Mutating a minibinder against a Comamonas phosphonate metabolism protein

The target is a phosphonate metabolism protein from Comamonas sp. NoAH, and the sequence used here may be just one domain of it.

Target sequence: MVNGVNEDEFLRMTAEPRRYGWHATLKAPFRLAEGCDLADVLAGVQSICSGRAPFALPSLQVTRMGNFLGLRPRHASSALDALAADCVRQLQPLAAPLSDDELARRRRAGLTPEQDALLQSWGYPWVLNHFRFHLSLTGPLDTVPSEQIQSVMHEATRHFYQLPVCVIDSVSVFAEPTEGADFRLIEQIRFQP

Its binding site is broad, combining strands, hydrophobic patches and a number of charged side chains. The binder is a 63-residue miniprotein that meets this site with a first helix, a strand, a second helix and the loops around them.

Starting binder: MDDFAGLSDDEKQFRMDYEDSRRMRAGERDPDADASYNAVVVVLRNLSLYRAFLARFLGPEYA

The two are predicted to dock like this:
Amino acid sequence: MVNGVNEDEFLRMTAEPRRYGWHATLKAPFRLAEGCDLADVLAGVQSICSGRAPFALPSLQVTRMGNFLGLRPRHASSALDALAADCVRQLQPLAAPLSDDELARRRRAGLTPEQDALLQSWGYPWVLNHFRFHLSLTGPLDTVPSEQIQSVMHEATRHFYQLPVCVIDSVSVFAEPTEGADFRLIEQIRFQP
Amino acid sequence: MDDFAGLSDDEKQFRMDYEDSRRMRAGERDPDADASYNAVVVVLRNLSLYRAFLARFLGPEYA
């Protein structure tokens, strides 16, 4: 139990990550290019996983990011960065060009010229040299008292500090059946060292 | 959306990823929905790591 936070409160804080599945994005959502289908994506991901050795995820640090709690690596990982970069670069030929609406939506963040160039090239601004691995612990905490947030941060920090090494040996593919529908799990693809 | 003003790059990234992620469902693939697909996302997924965190605070039924 977290001091000052009961089970119902903790369930509310974690409801969204529990629903959408706890994950870290490697290649942000992209529409399939004309002439490409899901099988092409699965083959591309299989190729990325071919010859790839499992690697250790760096130790994770609990971080407050605005009104969210999340996890970030305590130190850089070249294997993790390489995996993310491979996903971004090798799958981009399967991506449709961004529509004007898609560009406008991403540009509302107020991107630098370099971030905007990455958006136009790769469909997302936080890629390659701007890729920062993270995992969400909670949904939005706007209505949660500060002392409850602090208590959860404290206990989560103790939990993740004590974890044994986590090995990364797969990636997962989710797909949207029609525009606006939820993305659903298609396949977990294991590394083939 | 318009609340990105004053956010750091890290905060912008978290918010942008959250807006995408909330459209994902952890459940099994729906066979009726797989005739064609509009979009794809590729992720690292580790349910056991998150379930261990939940079980610490909520009890073993969340593992």
């Amino acid at each position: 139990m977290v001091n000052g936070v009961n089970e119902d409160e903790f369930l509310r804080m974690t409801a969204e990550p529990r629903r959408y599945g706890w994950h870290a994005t490697l290649k942000a959502p992209f529409r399939l290019a004309e002439g490409c289908d899901l099988a092409d994506v699965l083959a591309g991901v299989q190729s990325i996983c071919s010859g790839r050795a499992p690697f250790a995820l760096p130790s994770l640090q609990v971080t407050r990011m605005g009104n969210f709690l999340g996890l970030r690596p305590r130190h850089a990982s070249s294997a993790l960065d390489a995996l993310a970069a491979d996903c971004v670069r090798q799958l981009q030929p399967l991506a449709a060009p961004l529509s004007d609406d898609e560009l406008a939506r991403r540009r509302r963040a107020g991107l630098t010229p370099e971030q905007d160039a990455l958006l136009q090239s790769w469909g997302y601004p936080w890629v390659l040299n701007h890729f920062r691995f993270h995992l969400s612990l909670t949904g939005p905490l706007d209505t949660v008292p500060s002392e409850q947030i602090q208590s959860v941060m404290h206990e989560a920090t103790r939990h993740f500090y004590q974890l044994p090494v986590c090995v990364i040996d797969s990636v997962s593919v989710f797909a949207e059946p029609t525009e606006g529908a939820d993305f659903r799990l298609i396949e977990q693809i294991r590394f083939q060292p | 959306m318009d609340d990105f003003a004053g956010l750091s790059d890290d905060e912008k990234q978290f918010r942008m990823d959250y807006e995408d992620s909330r459209r994902m469902r952890a459940g099994e693939r729906d066979p009726d929905a797989d005739a064609s697909y509009n979009a794809v996302v590729v992720v690292l997924r580790n349910l056991s790591l998150y379930r261990a965190f939940l079980a610490r605070f909520l009890g073993p039924e969340y593992a």

Nothing here has been assayed: every structure and every effect on binding is a model's prediction. Each mutant is made from, and compared with, the parent sequence, meaning the best design so far. All mutations are in the binder.

1. In the event of N38→D/L49→F, affinity for the target will probably stay put. At the start of the binder's strand, D38 keeps the backbone hydrogen bonds to target L32 and E176, but replaces a side-chain hydrogen bond to E176 with a nearby like charge. In the second helix, F49 reaches further than leucine, adding target L57, L60 and C166. A gain and a loss may cancel, or both may be minor. The parent sequence stays.

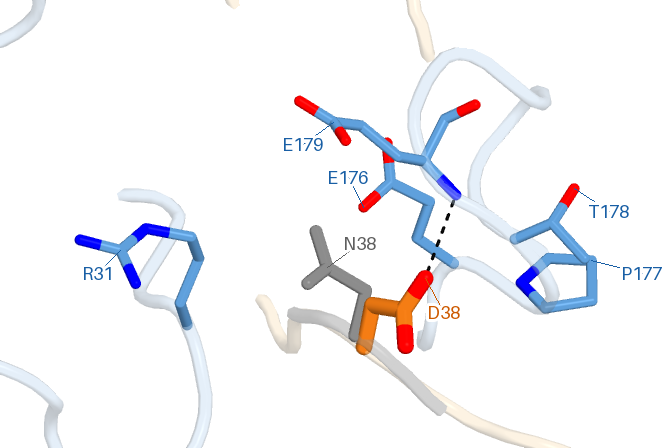
N38→D near target R31, E176, T178 and E179, with the old side chain in gray, the new one in orange and target residues in blue. The close-ups each come from a single predicted structure, whose polar contacts are dashed; only those that persist from model to model count as bonds in the text.

2. It is through D30→G/L44→P that the binder is modified, and its predicted affinity falls. L44, at the end of the binder's strand, lies against target L26, F133 and I168 and forms a backbone hydrogen bond with A24. Proline, which has no amide hydrogen to donate, loses all of this and rests on target S170. In the binder's loop, G30 also gives up a salt bridge to target R184, so either mutation could contribute. Neither is kept.

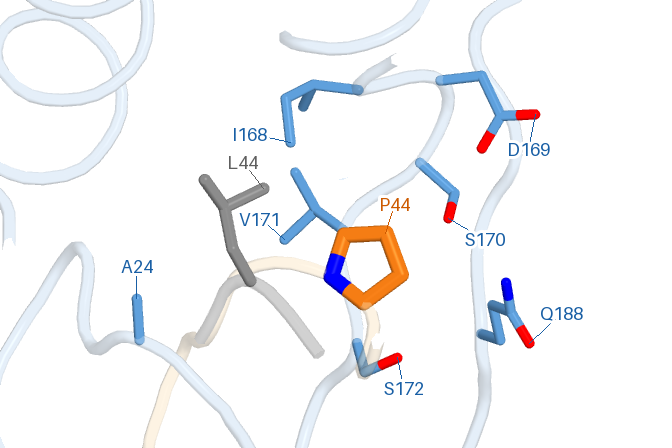
L44→P with target A24, I168, S170 and S172.

3. V42→F/R45→T is expected to lower affinity for the target. Binder V42 pairs through its backbone with target L26 and K27. F42 instead meets target H23, T25, S172 and F174, the partners of binder V43 in the parent sequence, which suggests that the bulky ring pushes the strand out of register. Just past the strand, T45 loses arginine's packing against target S172 and F174. The mutant is set aside.

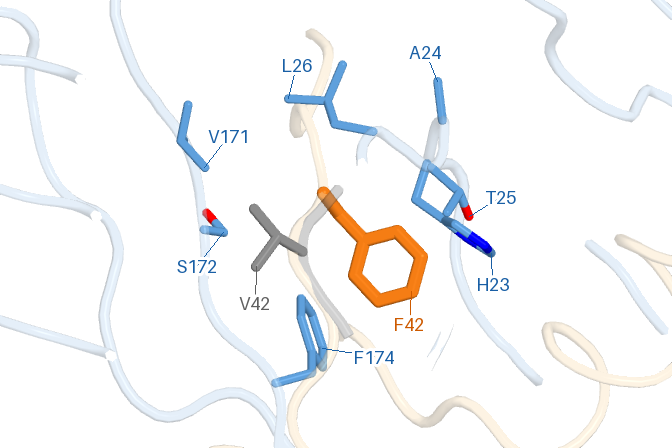
V42→F among target H23, T25, L26, S172 and F174.

4. With D10→S/K12→R/Y62→W, affinity will probably hold steady. In the binder's first helix, S10 forfeits salt bridges to target R72 and R132, while R12 still lies on target W126 and bonds to the backbone of A109, though no longer to G110. Near the binder's end, W62 covers target L11 as tyrosine does. The salt bridges seem dispensable, perhaps because water competes for such charges. The parent sequence is unchanged.

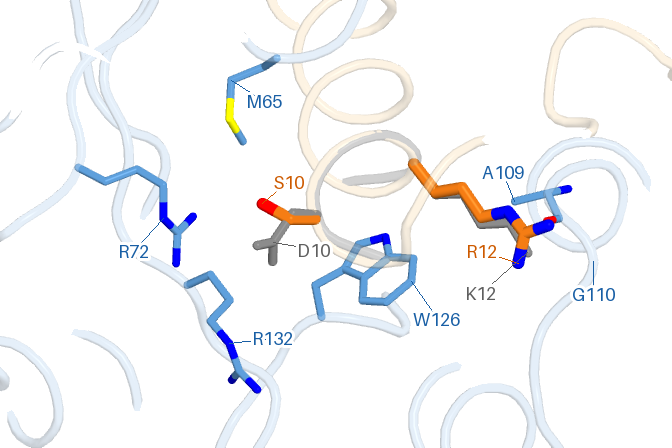
K12→R and D10→S with target R72, A109, G110, W126 and R132.

5. The binder is modified through R23→I/F57→Y, and its computed affinity drops. R23, at the end of the first helix, forms a salt bridge with target E176 and a hydrogen bond to the backbone of A181. Isoleucine can do neither, although it retains the contacts with target F183. In the second helix, Y57 keeps phenylalanine's partners and adds target M1 and a hydrogen bond to E155. The lost arginine is therefore the likelier cause, and both mutations are dropped.

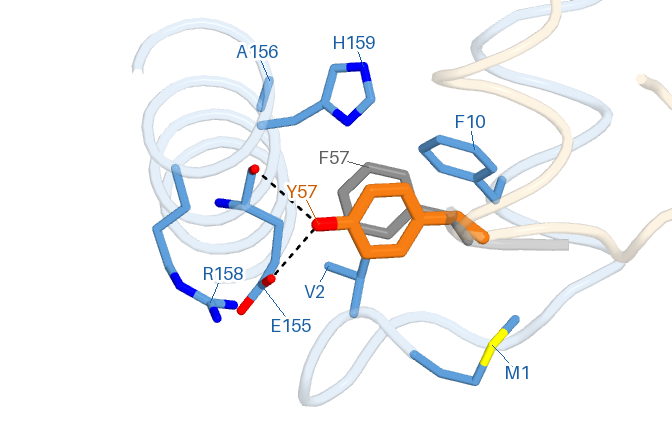
F57→Y beside target M1, V2, F10 and E155.

6. E11→L/V40→W is expected to weaken binding. In the binder's strand, V40 fits against target F30, L32 and V41 and pairs with the F30 backbone. Tryptophan loses these contacts and only grazes other residues, probably because it is too large for the space. L11, in the first helix, loses glutamate's contact with target M65, and the binder as a whole shifts position. The parent sequence stands.

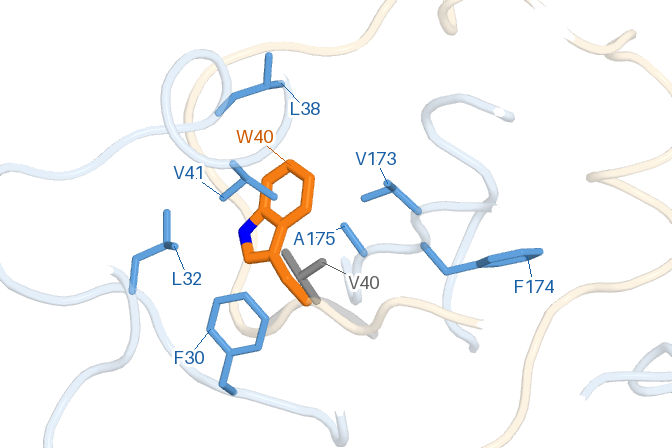
V40→W with target F30, L32, V41, V173 and F174.

7. In the event of S36→D/L44→W, affinity will probably increase. W44 preserves the strand's backbone bond to target A24 and the packing on F133 and I168, and trades L26 for L57, L135 and C166. This hydrophobic pocket appears to have room for a large ring. Binder loop residue 36 only brushes target P177 as either serine or aspartate, so tryptophan is the more plausible source of the gain, though it is not tested alone. This mutant becomes the parent sequence.

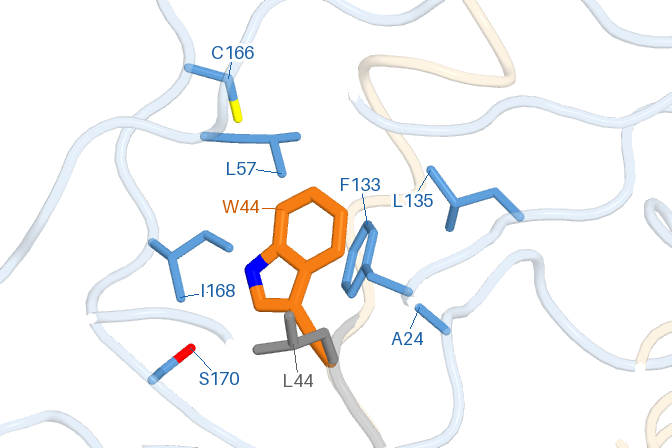
L44→W among target A24, L57, F133, L135, C166 and I168.

8. Through E28→G/R45→Q the binder changes at two loop positions, and its predicted affinity holds steady. E28 has no stable target contact to lose. Q45 leaves target S172 but stays against H23 and F174 and adds a hydrogen bond to the W22 backbone, so a positive charge seems unnecessary here. Neither mutation is carried forward.

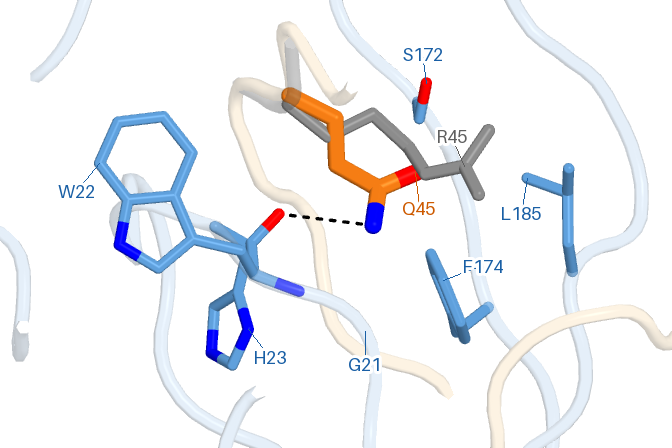
R45→Q with target W22, H23, S172 and F174.

9. D2→N/D3→P/L47→E is expected to raise affinity for the target. In the parent sequence, the two aspartates at the binder's N-terminus have no lasting target contact. N2 now bonds to the backbone of target R108, and P3 packs against the same residue, perhaps also stiffening the tail. At the start of the second helix, E47 exchanges leucine's packing on target G21 and W22 for a hydrogen bond to the W22 backbone. The credit cannot be divided, and all three mutations enter the parent sequence.

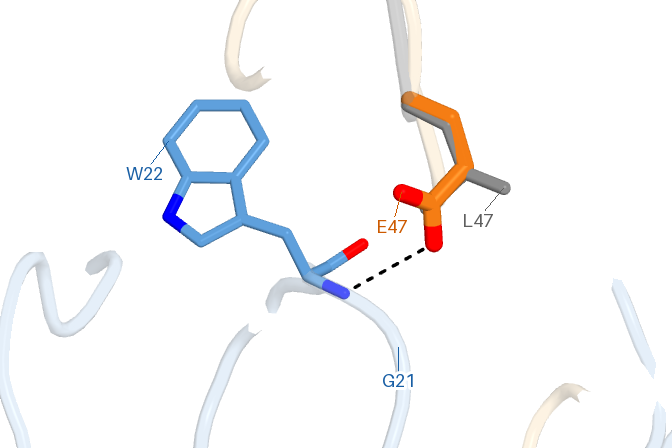
L47→E next to target G21 and W22.

10. Given R45→Q/N46→D, affinity will probably stay where it is. Binder Q45 still lies on target S172 and F174, now with a hydrogen bond to S172, and swaps L185 for H23. Its loop neighbor 46 makes only glancing contact with target W22 and C166 before and after. Glutamine again looks like an adequate substitute for arginine, but with no gain the parent sequence is retained.

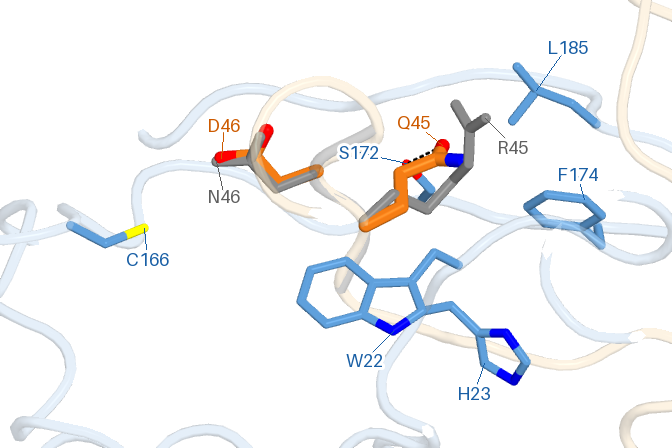
R45→Q and N46→D with target W22, H23, C166, S172 and F174.

11. It is through Y18→M/R29→P that the binder is altered, and its modelled affinity stays level. In the first helix, M18 keeps target F68 but loses tyrosine's contact with P140 and its hydrogen bond to E16. Binder R22 picks up a salt bridge to target E16, which may compensate, and P29 in the binder's loop settles against target L185. The mutations are not adopted.

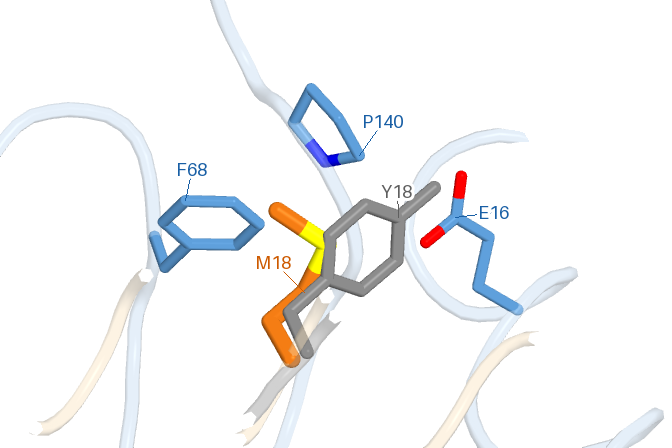
Y18→M with target E16, F68 and P140.

12. E11→I/R23→Y/W44→S is expected to lower affinity sharply. Binder S44 keeps its backbone bond to target A24, but is too small to fill the pocket and packs only on L26. Y23 loses the salt bridge to target E176, the bond to A181 and the packing on F183. I11 remains against target M65 and G66 without glutamate's hydrogen bond to the G66 backbone. An emptied pocket and lost polar bonds plausibly add up, and the mutant is discarded.

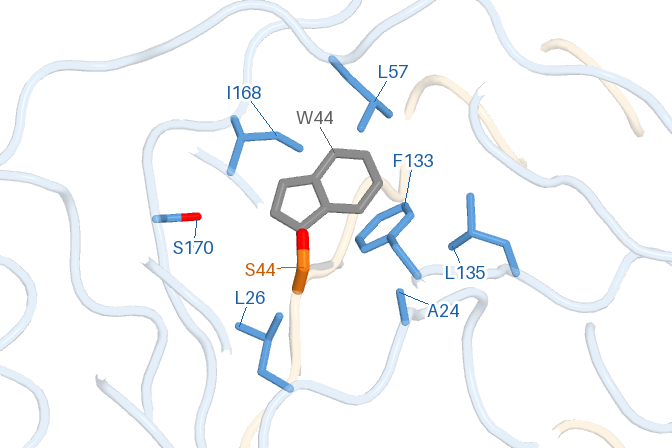
W44→S with target A24, L26, L57, F133, L135 and I168.

13. In the event of R23→M/G27→A/L58→F, affinity will probably decrease greatly. Binder M23 packs on target F183 but cannot replace arginine's bonds to E176 and A181. In the second helix, F58 meets the same target E7, F10 and L11 as leucine, while loop residue A27 gains contact with target R184. Losing R23 is again the chief suspect, though the contacts alone do not explain so large a drop; replacing glycine may also strain the loop. The parent sequence stays.

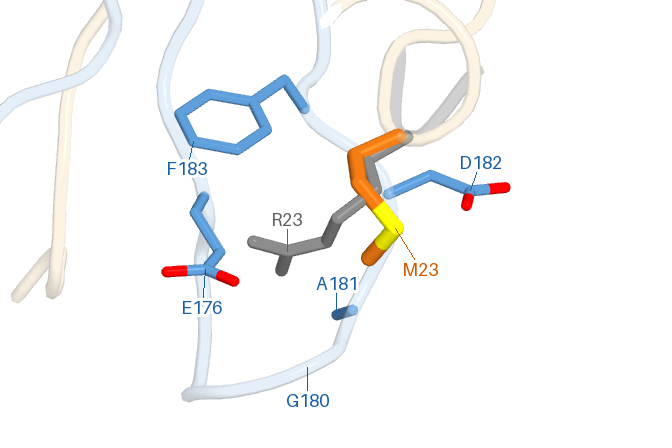
R23→M beside target E176, A181, D182 and F183.

14. The binder is modified through Y18→H/W44→L/A52→R, and its predicted affinity falls. Restoring leucine at binder position 44 regains target L26 but gives up L57, L135 and C166. H18 keeps the hydrogen bond to target E16 and contact with F68 while losing P140, and R52 in the second helix hardly reaches the target. Since methionine is tolerated at binder position 18, the smaller side chain at 44 is the likeliest explanation. None of these mutations is kept.

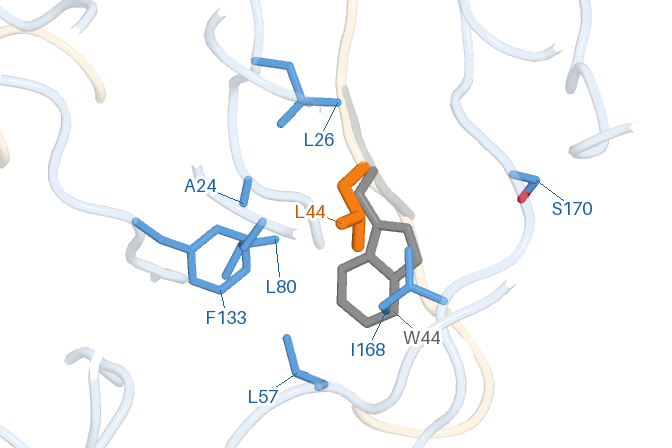
W44→L with target A24, L26, L57, F133 and I168.

15. Y37→A/L49→R is expected to leave affinity intact. In the loop before the binder's strand, A37 keeps target L38 but loses A175, P177 and I186. R49 covers target W22, L163 and C166 much as leucine does, presumably with the hydrocarbon part of its side chain, and adds a hydrogen bond to the P164 backbone. Both positions may be forgiving, or the effects may offset each other. The parent sequence remains.

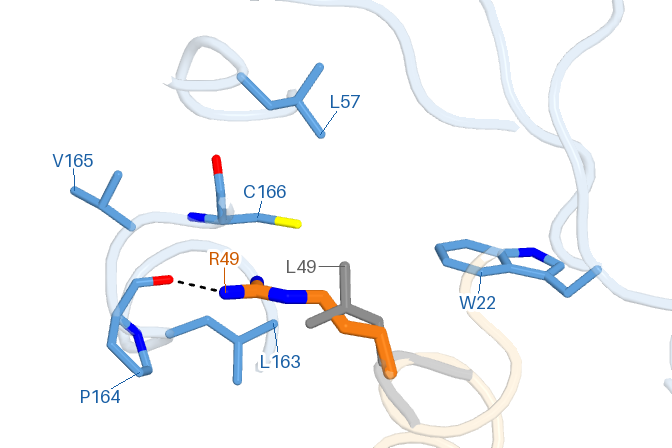
L49→R with target W22, L163, P164 and C166.

The best design overall is mutant 9, which carries D2→N/D3→P/S36→D/L44→W/L47→E and is predicted to bind far better than the starting binder, with a confidently modelled interface.

Final binder: MNPFAGLSDDEKQFRMDYEDSRRMRAGERDPDADADYNAVVVVWRNESLYRAFLARFLGPEYA

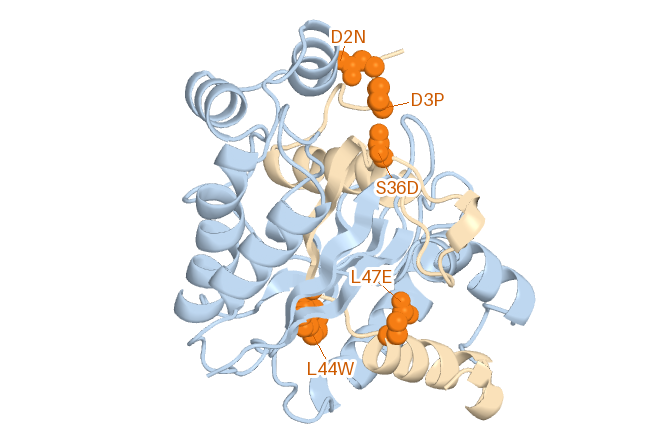
The final complex, with the target in pale blue, the binder in pale orange and side chains that differ from the start as orange spheres.

For this target, the predictions favor a binder strand that pairs with the target backbone from residue 38 to 44, with compact valines at 40 and 42 and a large tryptophan at 44 in the pocket of target L57, F133, L135, C166 and I168. They favor arginine at binder position 23, facing target E176 and A181, and the combination of N2 and P3 at target R108 with E47 at target W22. Because mutations always come in groups, each individual preference is an inference.

The modelled interface also rests on binder Q13, F14 and D17 around target H134, and on Y50, F53 and L54 along the surface formed by target F10, T14 and L137, none of which is mutated here. Binder positions 10, 18, 37, 45 and 49 each accept at least one substitution with little predicted change. The predictions argue against aromatic bulk at 40 or 42, proline or a small side chain at 44, and a hydrophobic replacement for R23.